# Nanobody substitutions against a bacterial nucleotidyl transferase domain

The target is a polymerase nucleotidyl transferase domain-containing protein from bacteria.

Target sequence: MVKKKVIKIIKEFVGAVKKEGIRVDKVILYGSYAKGKEREDSDIDVAIISKDFGKDTVEEGEKLFVIAGDVNPRIEPLPISFNSYKKDLWVPLIYEIRKKGVELLV

Starting nanobody (VHH), numbered sequentially along its chain: QWQLVESGGGLVQAGGSLRLSCTASGFAVSNVAMGWYRQTAGNEREWVAFITTPGETGYADSVKGRFTISRDNAKNTVYLQMNSLKPEDTAVYYCAAAGAKTVRILHWGQGTPVTVSS

Co-folded model of the target and the binder:
């Protein structure tokens, strides 16, 4: 069970992402917070799946990083294109996110 | 240089079998996740099968029960055994590799064509 405080932080981040004009198709918490093994200084690993991603992964990552820093600097955002998430289910980080991640309704 | 080379494609009658090979150079197949894709003219590549680093496998619904992916670490090769072939399996087949902690496929083979005649 993901703590309500963490869910609130992620929802604020997703709201900021949408305000920048980015579609948000799925939001998935992964890493230590999804496994319940987080420490106070752990990054909040958040995958943002979007049909708007997949064109320039460096630029997309930088944009999410800036937005995350303005909301909560512990957020470690990861842009994933919707197409890659659907098609490339076996690619190791995508596989981890699909198998062990917690999808949030936002 | 990291390379993947597919082989084993060809012409086969419906109901027949083929075994595709994907041989890697520059890295060990035991250290990566591997996938097979196929593509028909005018369409995007379609995922077919995968094998993870620890050896878990998965298949697209359209090939489940007919295709088997396997790995031979000694030959640095991943195989796709294709049985009970249908005309709709006609495509160019590609292998792909992704290392740990990646979200993208970074290595593709050149493709091997498979034609299944009715």
């Amino acid at each position: 069970m993901v703590k309500k405080k963490v869910i609130k932080i992620i929802k604020e981040f997703v709201g900021a992402v949408k305000k920048e004009g980015i579609r948000v198709d799925k939001v998935i918490l992964y890493g230590s917070y999804a496994k319940g093994k987080e420490r106070e200084d752990s990054d909040i690993d958040v995958a943002i799946i979007s049909k708007d991603f997949g064109k320039d992964t460096v630029e997309e990552g930088e944009k999410l990083f800036v937005i995350a820093g303005d909301v909560n600097p512990r957020i470690e955002p990861l842009p994933i294109s919707f197409n890659s998430y659907k098609k490339d289910l076996w690619v190791p980080l995508i596989y981890e996110i699909r198998k062990k991640g917690v999808e949030l309704l936002v | 240089q990291w390379q993947l080379v597919e082989s084993g494609g060809g012409l086969v009658q419906a109901g027949g079998s083929l075994r595709l090979s994907c041989t890697a150079s520059g890295f060990a197949v035991s250290n990566v996740a591997m996938g097979w894709y196929r593509q028909t003219a005018g369409n995007e590549r379609e995922w077919v099968a995968f094998i993870t680093t620890p050896g878990e496998t998965g298949y697209a619904d359209s090939v489940k029960g007919r295709f088997t992916i396997s790995r031979d670490n000694a030959k640095n090769t991943v195989y796709l055994q294709m049985n009970s072939l249908k005309p709709e399996d006609t495509a160019v087949y590609y292998c792909a590799a992704a290392g740990a902690k990646t979200v993208r496929i970074l290595h593709w083979g050149q493709g091997t064509p498979v034609t299944v005649s009715s």

All structures, and all verdicts on whether binding rises, falls or holds, are computed rather than measured.

## Around the target's Trp90 loop

How does predicted affinity change with the binder substitutions Ala96 to Tyr and Lys101 to Arg?

Result: Predicted affinity falls. In the starting design's CDR3, Ala96 rests against target Trp90 and Lys101 grazes target Leu93. The mutant cannot be placed reliably on the target. Tyrosine may crowd the tryptophan where a methyl group fits, but neither substitution is tested alone.

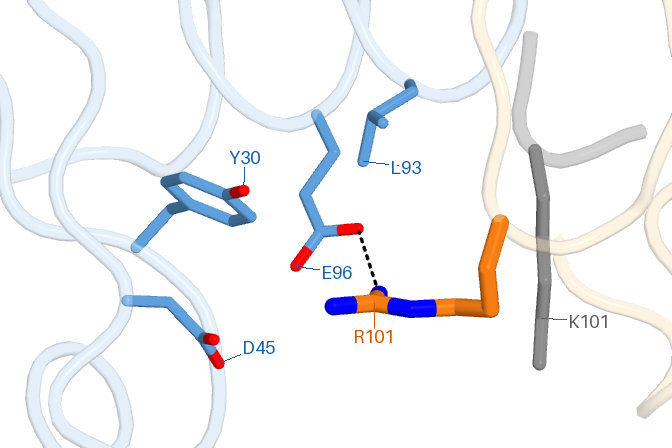
Binder Lys101 to Arg, with the old side chain in gray, the new one in orange, and target Tyr30, Asp45, Leu93 and Glu96 in blue. Dashes in these pictures mark polar contacts in a single prediction; the description keeps to bonds found in a majority of the models.

Should the binder's Gly35 to Pro mutant be considered a downgrade from the starting design?

Result: Yes, a large predicted downgrade. Gly35, in CDR1, lightly touches target Trp90, and the mutant has no dependable bound model. Proline adds bulk, restricts the backbone and removes an amide hydrogen, any of which could disturb the surface that receives the tryptophan.

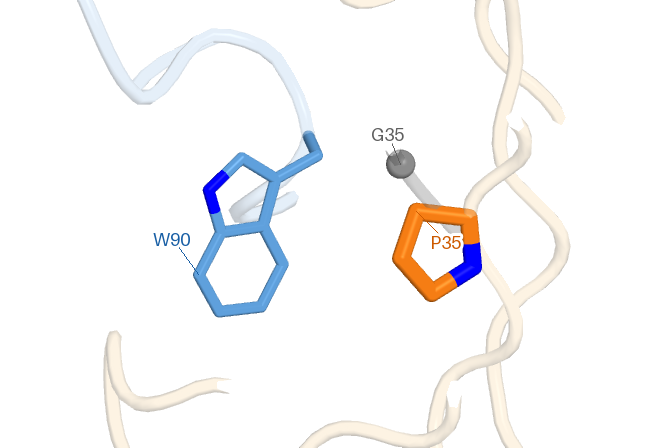
Binder Gly35 to Pro, shown with target Trp90.

Do Met34 to Phe and Thr52 to Asp make this nanobody a better or a worse binder?

Result: A worse binder, by prediction. Binder Met34 only brushes target Trp90, while Thr52 in CDR2 lies against target Tyr95. The mutant's placement is uncertain. A charged aspartate may suit that aromatic ring less well than threonine, though the rigid phenylalanine could also be responsible.

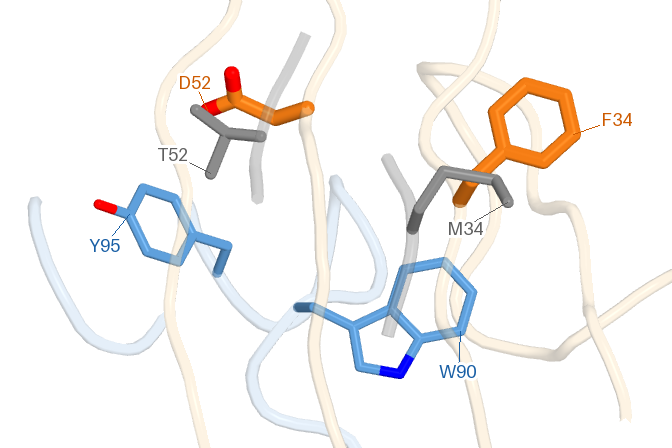
Binder Met34 to Phe and Thr52 to Asp, with target Trp90 and Tyr95.

Is pairing Met34 to Val with Thr102 to Ser in the binder harmful or helpful?

Result: Helpful, the prediction suggests, and both are carried forward in the best design so far. Binder Val34 keeps the faint contact with target Trp90, and Ser102 keeps a backbone-to-backbone hydrogen bond with target Leu93, which needs no threonine methyl group. These unchanged contacts do not explain the gain.

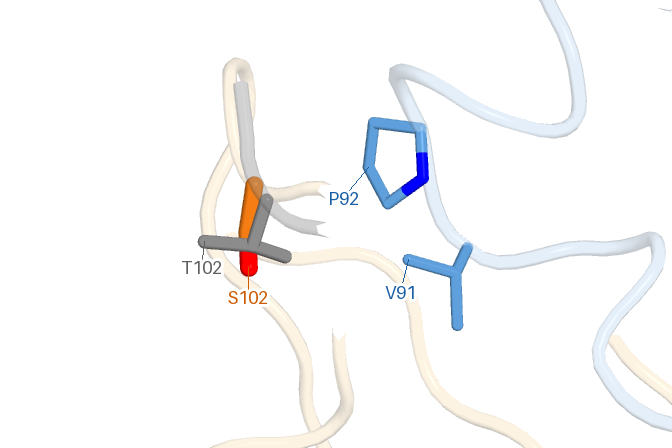
Binder Thr102 to Ser, with target Val91 and Pro92.

Would ordering the nanobody with Gly35 to Asn and Ala97 to Met give a better binder than the best design so far?

Result: No, it is expected to bind far worse. Both original residues are small and sit at the edge of contact with target Trp90. No convincing complex emerges for the mutant, perhaps because one or both larger side chains lack room.

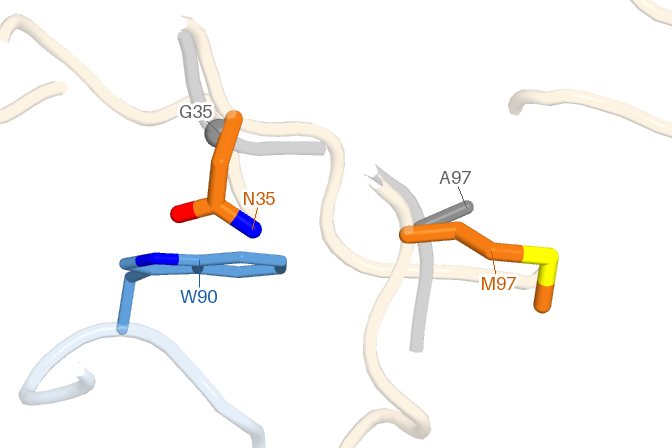
Binder Gly35 to Asn and Ala97 to Met, laid onto the earlier design's pose, with target Trp90.

Would you keep or drop a binder carrying Val34 to Ile and Ser102 to Val?

Result: Drop it; predicted binding suffers greatly. Beforehand, binder Val34 skims target Trp90 and Ser102 bonds to the backbone of target Leu93; afterwards, the model is too uncertain to read. Valine resembles the earlier Thr102 in shape but lacks its hydroxyl, so lost polarity is one possible cause.

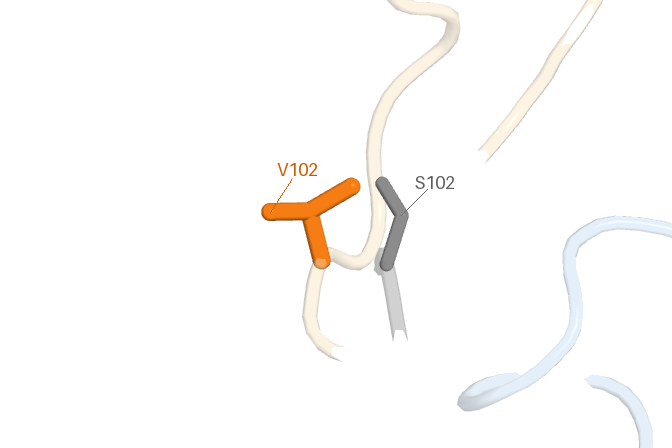
Binder Ser102 to Val, with no target residue near enough to draw.

## CDR2 and the target's aromatic residues

What happens to predicted affinity with binder Thr53 to Ile?

Result: Predicted affinity rises, and Ile53 joins Val34 and Ser102 in the best design so far. Neither threonine nor isoleucine makes a lasting target contact from this CDR2 position. The gain belongs to this one substitution, but the contacts offer no reason for it.

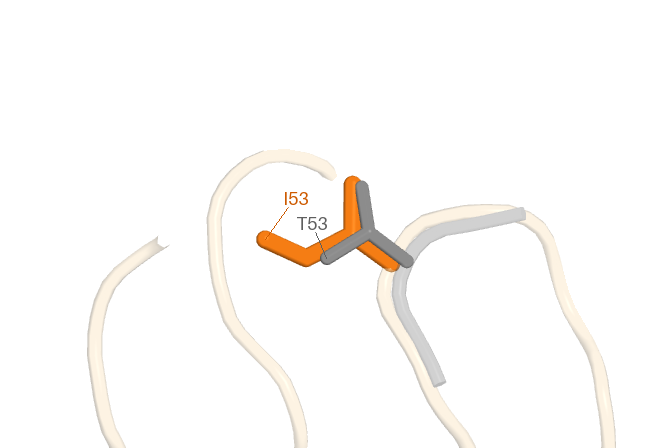
Binder Thr53 to Ile, with no target residue in drawing range.

Is the binder mutant with Gly35 to Ile and Ser102 to Met a downgrade from the best design so far?

Result: Yes, a severe computed downgrade. Larger hydrophobic side chains replace the glycine beside target Trp90 and the serine whose backbone bonds to target Leu93. No reliable binding arrangement is found. The loss fits earlier results at both positions and cannot be assigned to either.

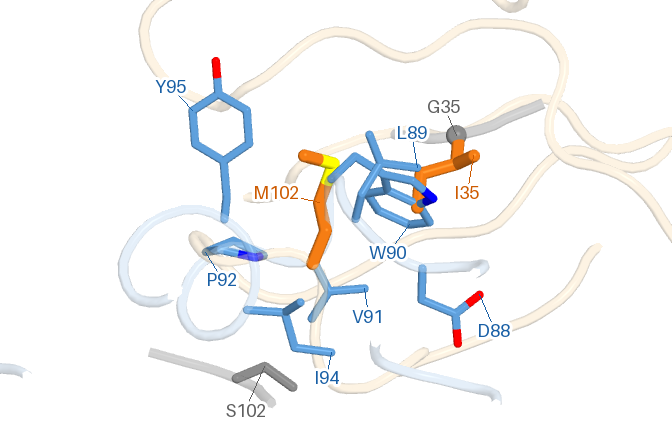
Binder Gly35 to Ile and Ser102 to Met, laid onto the earlier design's pose, with target residues including Trp90, Val91 and Pro92.

Does the nanobody become a better or a worse binder with Phe50 to Leu and Ala97 to Met?

Result: A much worse binder, as modelled. Binder Phe50 nestles against target Trp90 and Tyr95, whereas Ala97 hardly reaches Trp90. The mutant gives no trustworthy complex. Leucine may be a poor stand-in for a flat ring among aromatic partners, but Met97, shared with another heavy loss, is also suspect.

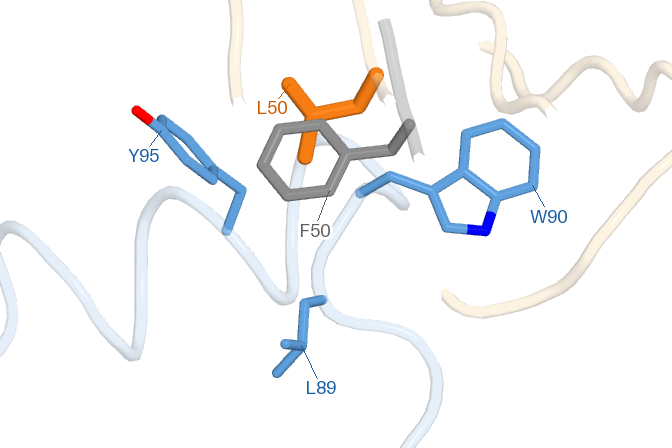
Binder Phe50 to Leu, with target Leu89, Trp90 and Tyr95.

## The target's hydrophobic patch and the binder's loops

Are binder Ala97 to Ile and Val103 to Trp together harmful or helpful?

Result: Neither, according to the prediction, so they are not carried forward. Binder Ile97 grazes target Trp90 as alanine does. Binder Val103 fits against target Leu78, Ile80, Leu93 and Ile94, but the larger Trp103 retains only the leucines. Meanwhile, binder Arg104 gains a hydrogen bond to target Thr57, which may offset the lost packing.

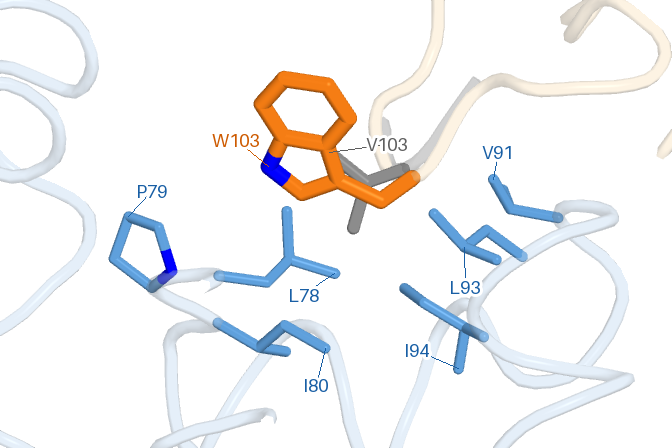
Binder Val103 to Trp, with target residues including Leu78, Ile80, Leu93 and Ile94.

Would ordering the nanobody's Pro54 to Ser mutant give you a better binder?

Result: No, an equivalent binder is predicted, and Pro54 stays. Neither residue holds a steady contact with the target, and proline's rigidity seems dispensable at this point in CDR2.

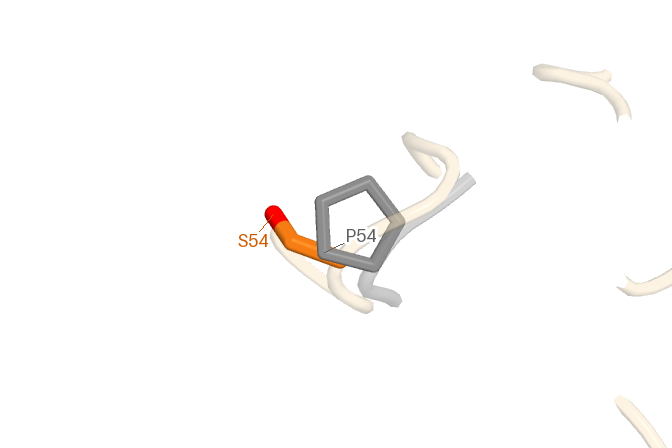
Binder Pro54 to Ser, with no target residue close enough to show.

Would you keep or drop the binder mutant combining Ala96 to Ser and Val103 to Ile?

Result: Drop it; modelled binding weakens. Binder Ser96 still lies against target Trp90, while Ile103 keeps target Leu78, Leu93 and Ile94 but loses Ile80. The cost could come from a polar hydroxyl beside the tryptophan ring, a poorer fit in the hydrophobic patch, or both.

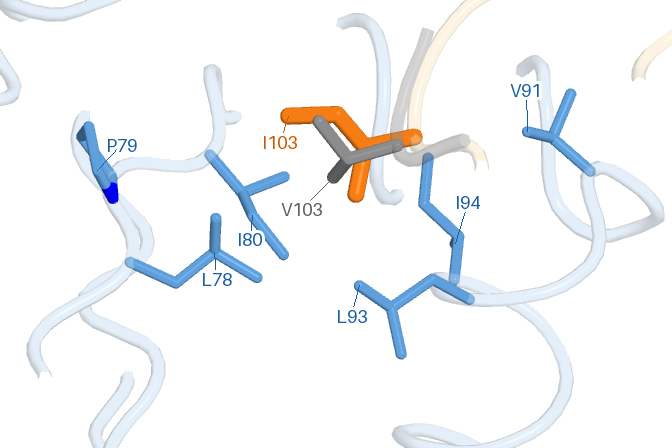
Binder Val103 to Ile, with target residues including Leu78, Ile80, Leu93 and Ile94.

## CDR3 beside the target's Pro92 and Leu93

How does predicted affinity respond to binder Gly99 to Glu and Ser102 to Asn?

Result: Predicted affinity falls. Binder Glu99 keeps a glancing contact with target Pro92, and Asn102 keeps the backbone bond to target Leu93. Binder Ile105 even gains packing against target Val91. The contacts leave the loss unexplained, although replacing glycine or serine could strain the loop.

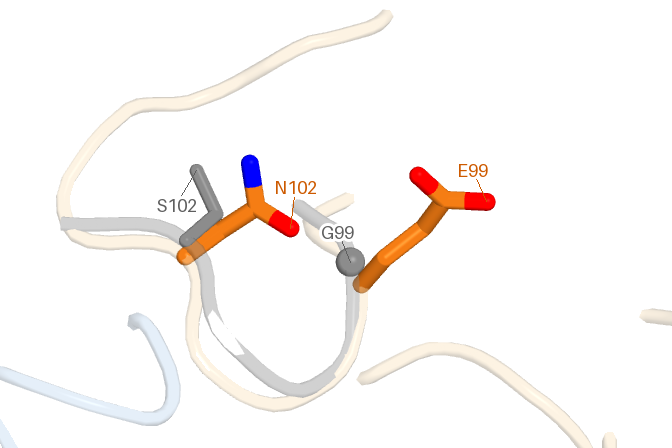
Binder Gly99 to Glu and Ser102 to Asn, with no target residue near enough to draw.

Should binder Ala100 to Asp with Leu106 to Ser count as a downgrade?

Result: No, a predicted upgrade, and both enter the best design so far. Binder position 100 just brushes target Pro92 before and after, and position 106 has no persistent target contact. More polar side chains may suit these peripheral sites, but the contacts show neither a cause nor which substitution matters.

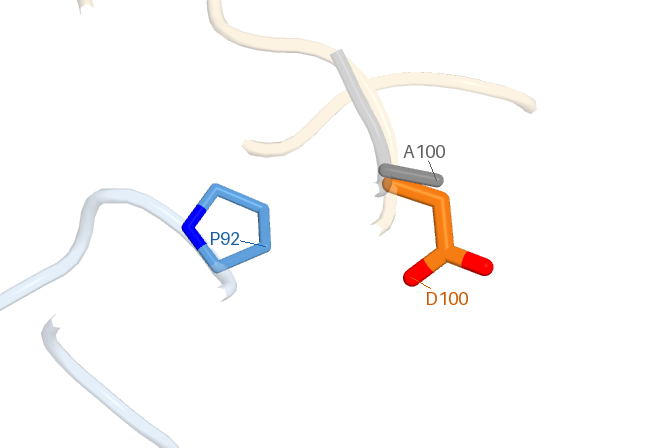
Binder Ala100 to Asp, with target Pro92.

## CDR1 and the target's central loop

Do Gly35 to Phe and Ser102 to Asn turn the nanobody into a better or a worse binder?

Result: A far worse binder, by prediction. The nanobody sits differently on the target. Despite its size, binder Phe35 only skims target Trp90, and Asn102 loses the backbone bond to target Leu93. Asn102 keeps that bond when paired with Glu99, so the phenylalanine is the likelier cause of the shift.

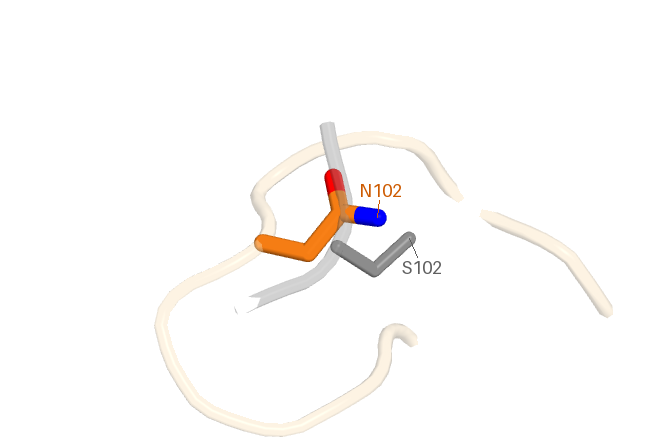
Binder Ser102 to Asn, with the old binder laid onto the new pose and no target residue in drawing range.

Is binder Val34 to Ile alone harmful or helpful?

Result: Neither, the computation suggests, so Val34 stays. Both residues make only marginal contact with target Trp90. This points to Ser102 to Val as the source of the large loss when the two are paired, although the binder now differs elsewhere.

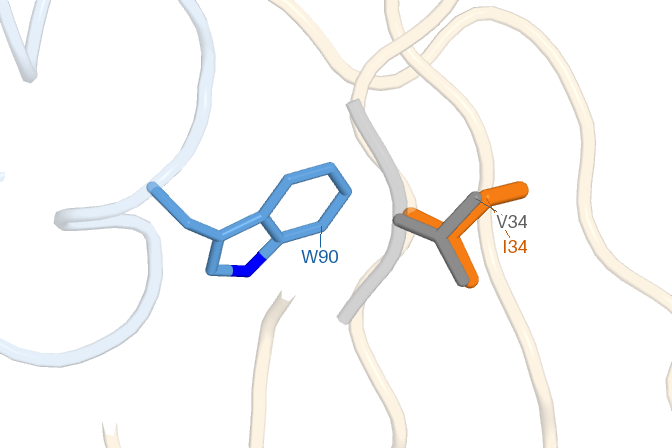
Binder Val34 to Ile, with target Trp90.

Would a nanobody ordered with Gly35 to Trp and Glu56 to Met outdo the best design so far?

Result: No, it is predicted to bind worse. In an altered binding orientation, binder Trp35 presses against target Trp90 and hydrogen-bonds to its backbone. Binder Met56 meets target Pro92, and the hydrogen bond from Glu56 to target Tyr95 is gone. The new contacts apparently do not make up for the arrangement they replace.

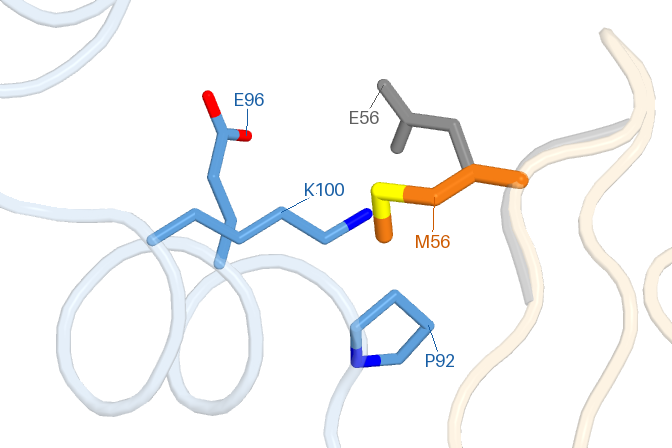
Binder Glu56 to Met, with the old binder laid onto the new pose and target Pro92, Glu96 and Lys100 shown.

## The whole interface

The best design overall carries Met34 to Val, Thr53 to Ile, Ala100 to Asp, Thr102 to Ser and Leu106 to Ser. Its predicted binding is far better than the starting design's, and its interface is modelled with moderate confidence.

Final sequence: QWQLVESGGGLVQAGGSLRLSCTASGFAVSNVAVGWYRQTAGNEREWVAFITIPGETGYADSVKGRFTISRDNAKNTVYLQMNSLKPEDTAVYYCAAAGDKSVRISHWGQGTPVTVSS

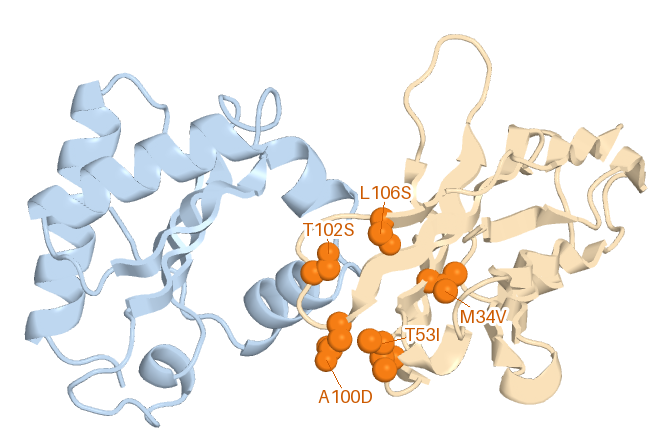
The final complex, with the target in pale blue, the binder in pale orange and side chains that differ from the start as orange spheres.

The predictions favor a binder that surrounds target Trp90 with small residues and larger nonpolar or aromatic ones. Binder Ala33, Ala96 and Ala98 supply the small surfaces, while Tyr37, Phe50 and Ile105 supply the larger. Glycine is favored at binder position 35: every mutant replacing it fares worse, though only proline is tested alone.

Nearby, binder Trp47 and Phe50 cover target Leu89, and binder Phe50, Thr52 and Glu56 engage target Tyr95. Binder Tyr37 hydrogen-bonds to target Asp88, Trp90 and the Lys87 backbone, while the acidic binder Glu44 forms a salt bridge with that lysine. Several of these binder positions are never varied, so their roles rest on the modelled structure.

In CDR3, the predictions favor a small hydroxyl-bearing residue at 102, with its backbone bonded to target Leu93. Valine at 103 reaches across target Leu78, Ile80, Leu93 and Ile94, and binder Arg104 rests against target Thr57.

The computed gains come from substitutions at the margins that preserve this core. The predictions argue against bulk at binder position 35 and, less firmly because the evidence comes from pairs, against larger or polar residues at 96, hydrophobic residues at 102, a negative charge at 52 and loss of the aromatic ring at 50.